Minibinder variants against a cyanobacterial bS18 acetyltransferase

The binder covered a broad stretch of the target's beta strands, including an exposed strand edge and a patch rich in arginine and lysine, and reached into a pocket framed by loops and helices. The target was the [ribosomal protein bS18]-alanine N-acetyltransferase of Cyanophyceae.

Target sequence, possibly one domain of the protein: MTLTTINIKPLELKHLNEIIELDQICFGGLWSLDGYKREIESPNSTLLILTTNIKETEKIIGLGCFWSILEEAHLTILAIHPDFQGQGLGKMLLSNLLEKAQAKGLERATLEVSEYNQVALNLYEKFGFAVAGRRKKYYRATGADALILWKKF

Starting minibinder, 91 residues: MLTIEEILEKKFDELMAAVKAGDTKLSKKIFKEALKILNDWDQEDPIVIDQDKALKSAGGNHEDVAKFLKNYAYKIILEKRKGVKYGADNQ

Backbone model:
């Protein structure tokens, strides 16, 4: 099956119902509907979606978000629909988020990732992120630490 | 009673002053003090930062490392006040 065109665009209020479905599938309900509305309306949040067209119907297949805090981008969400994972879409979405952060004049990016998520760690390393620290026992279900990664643009 | 933001802002002003003065011993001490203040405030998931690794990835720029800690502290405060979780693990 050949992928159709992949588009990247801002998340808007009209996308809320589909984003809740994506959030449920990827995370089991990370953010509420009101949570997404607040982020869309916040001047300090940047939300991008990946979409593809299936028989002229647009489907949201990825979501990325960062907060702008002073001169830094803090990546808060990077998610690809499970049926579309393993095809470099996470890399594409991350690349576009970082380009957006640079275009806004931000100087650095940071994120948290599980110490056990080697796939994600490898991705972030290829984008020039380095481990600067950790948040102890951040993931309650597993007891895993979050590694704090950052990069300077 | 001062807020955590007010307490940390004063500490970060002291840190930046030490960094700009080139006083590496003092700035390292103040960096640890700022981390202790934050970890005492948020005891659920204590933060450990390796200053030497952060400095290396900053190309030796001490001001960038100080700003990193300041920005990260504000992120933590915002996170706790909003009750927001993160999902940068799912690509």
């Amino acid at each position: 099956m050949t992928l159709t065109t992949i588009n990247i665009k801002p998340l808007e209020l009209k996308h809320l119902n589909e984003i809740i479905e994506l959030d449920q599938i990827c995370f089991g309900g990370l953010w509420s509907l009101d949570g997404y509305k607040r982020e869309i309306e916040s001047p300090n949040s940047t939300l991008l979606i990946l979409t593809t067209n299936i028989k002229e119907t647009e489907k949201i297949i990825g979501l990325g978000c960062f907060w702008s805090i002073l001169e830094e981008a803090h990546l808060t969400i990077l998610a690809i629909h499970p049926d579309f994972q393993g095809q470099g879409l996470g890399k594409m979405l991350l690349s576009n988020l970082l380009e957006k952060a640079q275009a806004k004049g931000l100087e650095r990016a940071t994120l948290e990732v599980s110490e056990y998520n080697q796939v994600a760690l490898n991705l972030y390393e290829k984008f020039g992120f380095a481990v600067a620290g950790r948040r102890k026992k951040y993931y309650r279900a597993t007891g895993a630490d979050a590694l704090i990664l950052w990069k300077k643009f | 009673m001062l807020t955590i933001e007010e307490i940390l802002e004063k500490k970060f002003d002291e840190l930046m002053a030490a960094v700009k003065a080139g006083d590496t011993k003092l700035s390292k001490k103040i960096f640890k003090e700022a981390l202790k203040i934050l970890n005492d405030w948020d005891q659920e998931d204590p933060i450990v930062i390796d200053q030497d690794k952060a400095l290396k990835s900053a190309g030796g720029n001490h001001e960038d490392v100080a700003k990193f800690l300041k920005n990260y502290a504000y992120k933590i405060i915002l996170e706790k006040r909003k009750g927001v979780k993160y999902g940068a693990d799912n690509q």

A short binder strand paired with the target's strand edge, the fourth helix lay across the sheet, and the C-terminal tail ran into the pocket. Every verdict on binding came from a predicted interface, so structures and outcomes alike were computed rather than measured. Each mutant was built on the current lead, initially the starting design, and compared with it.

The first mutant combined E44->F and I76->E. Binder E44, in a loop, had formed a salt bridge with target R140, while I76 in the fourth helix had rested against target R135. The pair was predicted to weaken binding. F44 only grazed R140, and E76 made a salt bridge to R135. Either the lost loop pairing or a charge replacing hydrophobic packing could have been responsible.

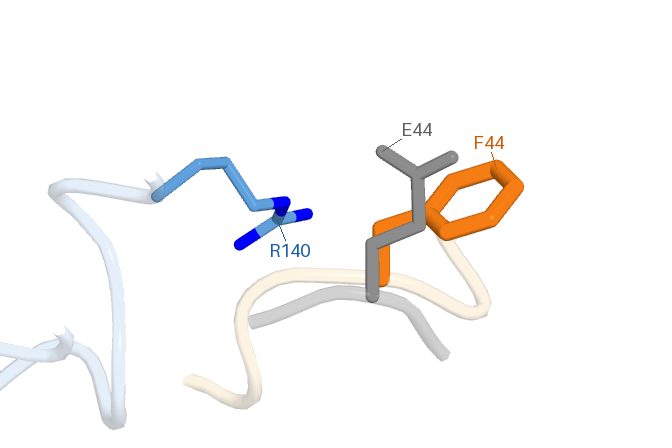
E44->F beside target R140, with the old side chain in gray, the new one in orange and the target in blue. Each close-up shows one of several predicted models, with close polar atoms joined by dashes; the discussion ignores those that don't recur across predictions.

F68->Y and A88->I altered a helix residue that lay against target A132, I148 and W150, and a tail residue whose backbone hydrogen-bonded to target Y124. The modelled interface deteriorated. Y68 bonded to target T110 and kept W150 but left A132 and I148, while I88 traded the backbone bond for packing against target I77 and Y124. A hydroxyl may have suited that greasy patch poorly, though the two effects could not be separated.

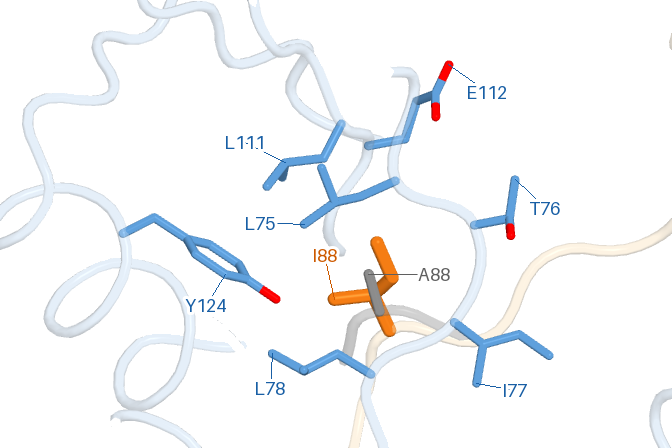
A88->I with target residues including I77, L78 and Y124.

E79->K came with N90->W. Helix residue E79 had paired with target R135 and hydrogen-bonded to target Y138; tail residue N90 had touched target F27 and bonded to Q85 and the backbone of C26, L78 and I80. Predicted binding weakened. K79 kept only the Y138 bond, and W90 replaced the polar network with packing against target L78, I80, G90 and L123. Both the charge reversal and the lost hydrogen bonds were plausible costs.

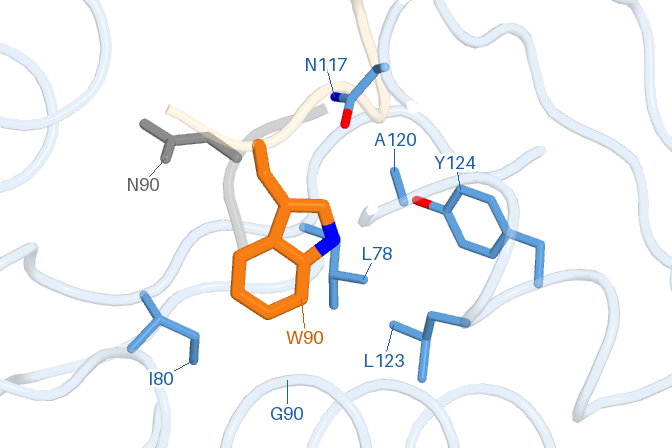
N90->W with target residues including L78, I80, G90 and L123.

Y72->D removed a ring on the fourth helix that hydrogen-bonded to target E112 and leaned on R135 and I148. The modelled interface was about as good as before, and the current lead stayed. D72 bonded to target W150 but sat near the like charge of target E72, while binder I47 picked up I148. Gains and losses may have cancelled.

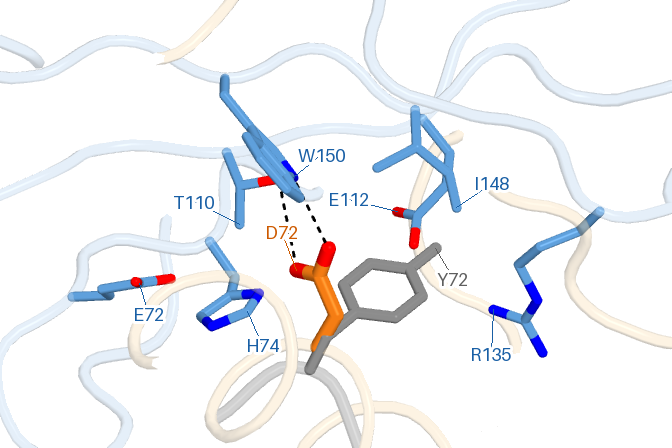
Y72->D with target residues including E72, E112, I148 and W150.

In the binder's strand, I47->Y was paired with V48->E. I47 had only brushed target R134, R135 and I148, whereas V48 had made a backbone bond to R134 and touched target K136. This mutant was predicted to bind more weakly. E48 kept the backbone bond and formed a salt bridge with K136, and Y47 settled against R135, but binder D45 lost its hold on target R135 and Y138. Disturbing that neighbouring loop perhaps outweighed the gains.

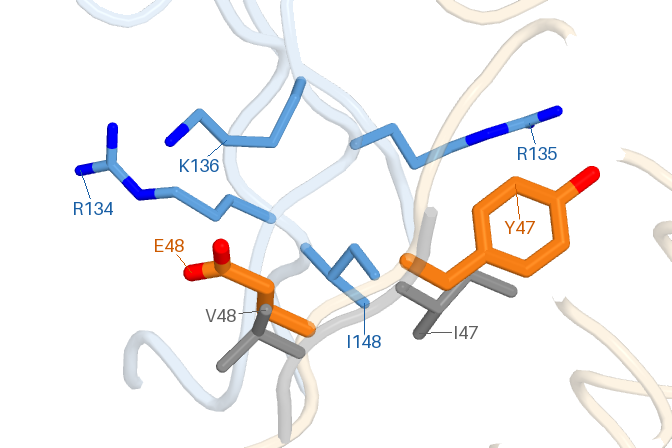
I47->Y and V48->E with target R134, R135, K136 and I148.

E79->M, on its own, replaced the glutamate that engaged target R135 and Y138. The modelled interface worsened. Methionine lay against target W67 and made neither polar contact, and a new salt bridge from binder D42 to R135 evidently did not compensate. The position seemed to need its carboxylate more than hydrophobic contact.

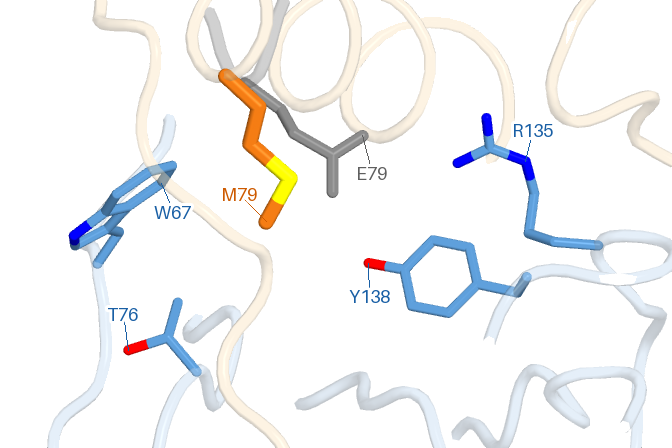
E79->M with target W67, T76, R135 and Y138.

V48->I and E79->L changed the strand valine beside target R134 and K136, along with the same partner of R135 and Y138. Weaker binding was predicted. I48 preserved the strand pairing and added contact with R134, while L79 turned to target W67. The resemblance to the methionine mutant pointed to the missing carboxylate, although I48 could have contributed.

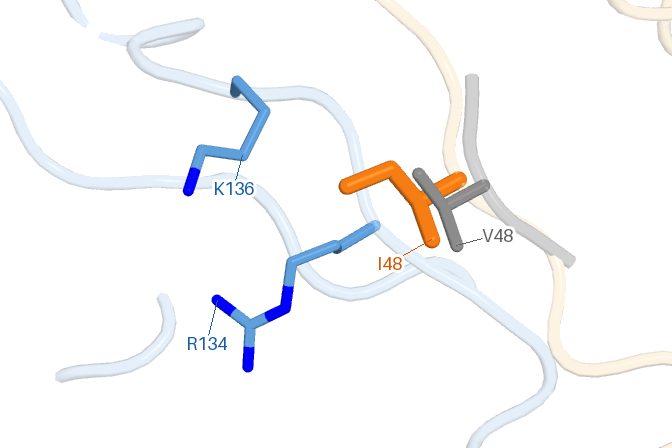
V48->I with target R134 and K136.

Y86->T shortened a tail residue whose ring had rested on target W67 and T76. It was predicted to strengthen binding, and this mutant became the current lead. Threonine retained T76, hydrogen-bonded to target E112 and reached target Y138 through its backbone. Binder K85 and D89 also gained bonds to target Y138 and N117, respectively. A small hydroxyl side chain probably let the tail sit closer to these polar groups.

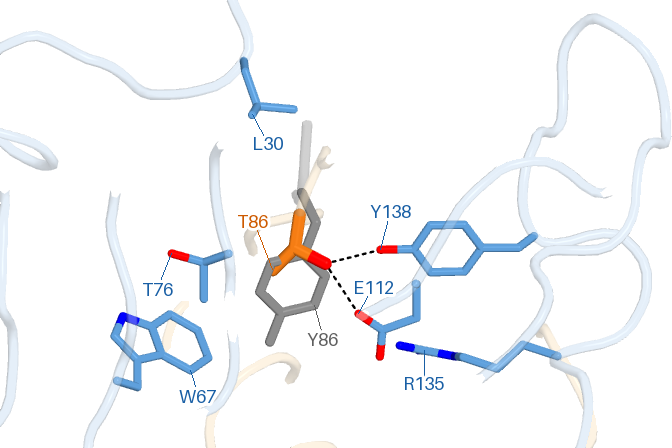
Y86->T with target residues including W67, T76, E112 and Y138.

With T86 carried forward, E44->N removed the charge from a loop residue that held target R140 by a salt bridge and a backbone bond. Predicted binding was essentially unchanged, and the mutation was not kept. N44 lost both contacts and merely skimmed target K136, suggesting that the R140 pairing was worth little.

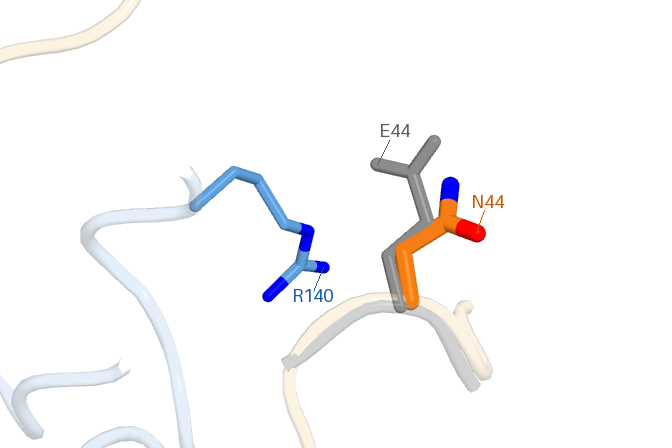
E44->N beside target R140.

K53->A trimmed a lysine in the third helix that scarcely reached target V131. The modelled interface neither improved nor deteriorated, so the current lead stood. Alanine was just as marginal a neighbour of V131, as might be expected at the rim of the site.

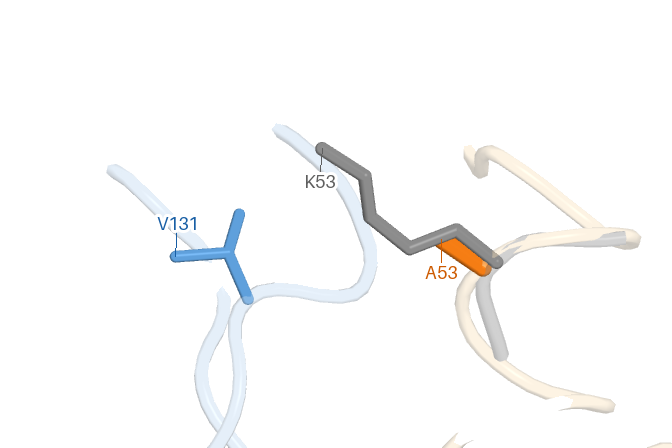
K53->A beside target V131.

E44->D kept the acid that paired with target R140 but shortened it by one carbon. It made no appreciable difference to predicted binding and was set aside. Like asparagine, aspartate let go of R140 and only grazed target K136. This tolerance cast suspicion on I76->E in the first mutant, though phenylalanine at 44 might have carried its own cost.

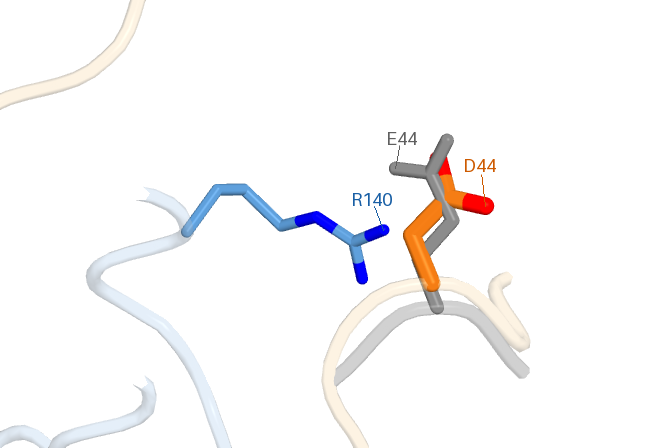
E44->D beside target R140.

K53->L put a hydrophobic side chain in place of the lysine at the fringe of target V131. Predicted binding held level, and lysine stayed. Leucine did settle against V131, but covering such a peripheral spot apparently added little.

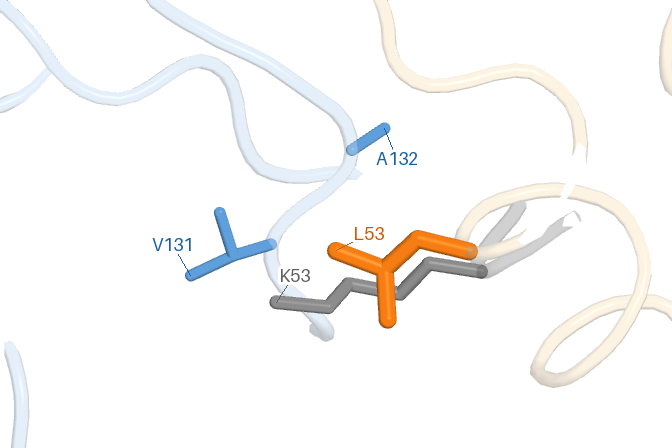
K53->L with target V131 and A132.

S57->I and N71->S were made together. S57, in the third helix, had hydrogen-bonded to target W150; N71, in the fourth, had bonded to target E71 and touched L70 and E72. The modelled interface improved, and both mutations entered the current lead. I57 nestled against target A130, A132 and W150, and binder A54 also met W150, although binder F68 lost A132 and I148. S71 kept the old packing and bonded to target H74 and the I69 backbone. Better hydrophobic cover, better placed hydrogen bonds, or both could have explained the gain.

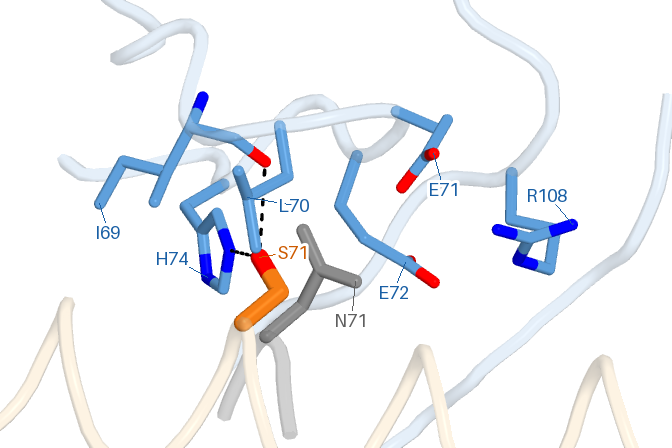
N71->S with target residues including I69, L70, E71, E72 and H74.

K53->V and A88->F changed the lysine near target V131 and the tail alanine bonded to target Y124. Binding was predicted to stay about the same, and neither was retained. V53 remained peripheral. F88 contacted target F27, L30 and Y139 and made backbone bonds to T76 and L78, but binder T86 lost hydrogen bonds to target E112 and Y138. The tail appeared to have exchanged one set of contacts for another of similar worth.

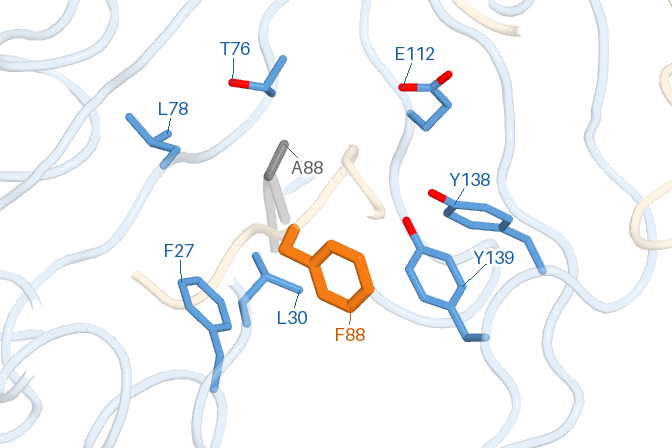
A88->F with target residues including F27, L30, T76, L78 and Y139.

Q91->W enlarged the terminal residue, which had lain against target L78, A120 and L123. The modelled interface came out no better or worse, leaving the current lead in place. Tryptophan additionally reached target I80, G90 and V119, but binder G87 and A88 lost backbone bonds to target L78 and Y124, which may have offset the extra packing.

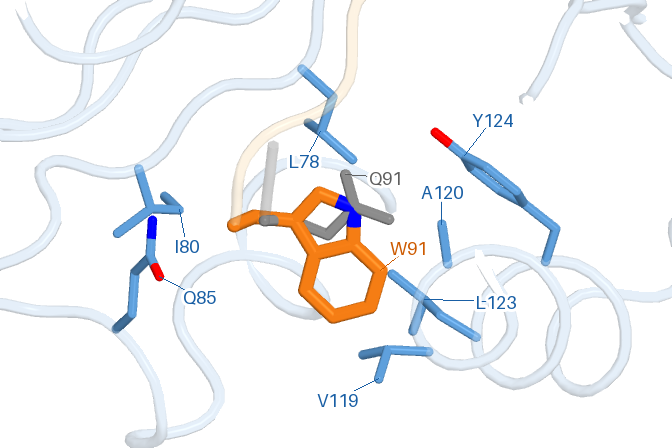
Q91->W with target residues including L78, I80, V119, A120 and L123.

The best design overall carried S57->I, N71->S and Y86->T. Its interface was modelled with confidence, and its predicted binding was far stronger than that of the start.

Final sequence: MLTIEEILEKKFDELMAAVKAGDTKLSKKIFKEALKILNDWDQEDPIVIDQDKALKIAGGNHEDVAKFLKSYAYKIILEKRKGVKTGADNQ

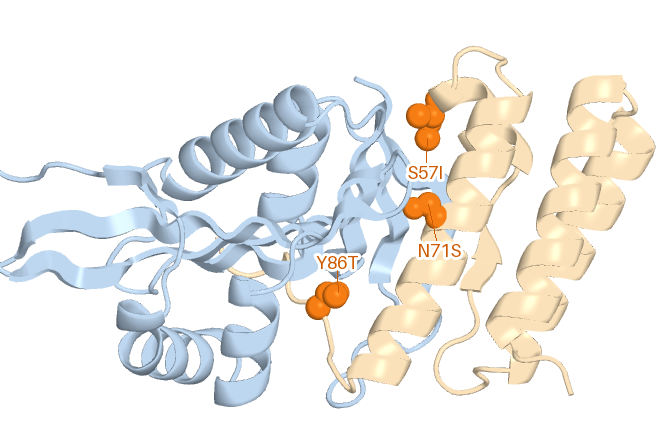
The final complex, with the target in pale blue, the binder in pale orange and the side chains that differ from the start as orange spheres.

Overall, the predictions favored a binder with glutamate at 79 facing target R135 and a small hydroxyl side chain at 86 near target E112 and Y138. They also favored, as a pair, isoleucine at 57 against target W150 and serine at 71 beside target H74. These sat on a framework of backbone bonds from binder P46, V48 and D50 to the strand edge and from G87, A88 and N90 to the pocket, with binder F68 on target W150. Binder positions 44, 53, 72 and 91 accepted substitutions without predicted benefit, and bulkier tail residues brought no net gain. The clearest thing to avoid was removing the acid at 79. An acid at 76, tyrosine at 68, tryptophan at 90 and the strand substitutions were also suspect, but only on the evidence of double mutants.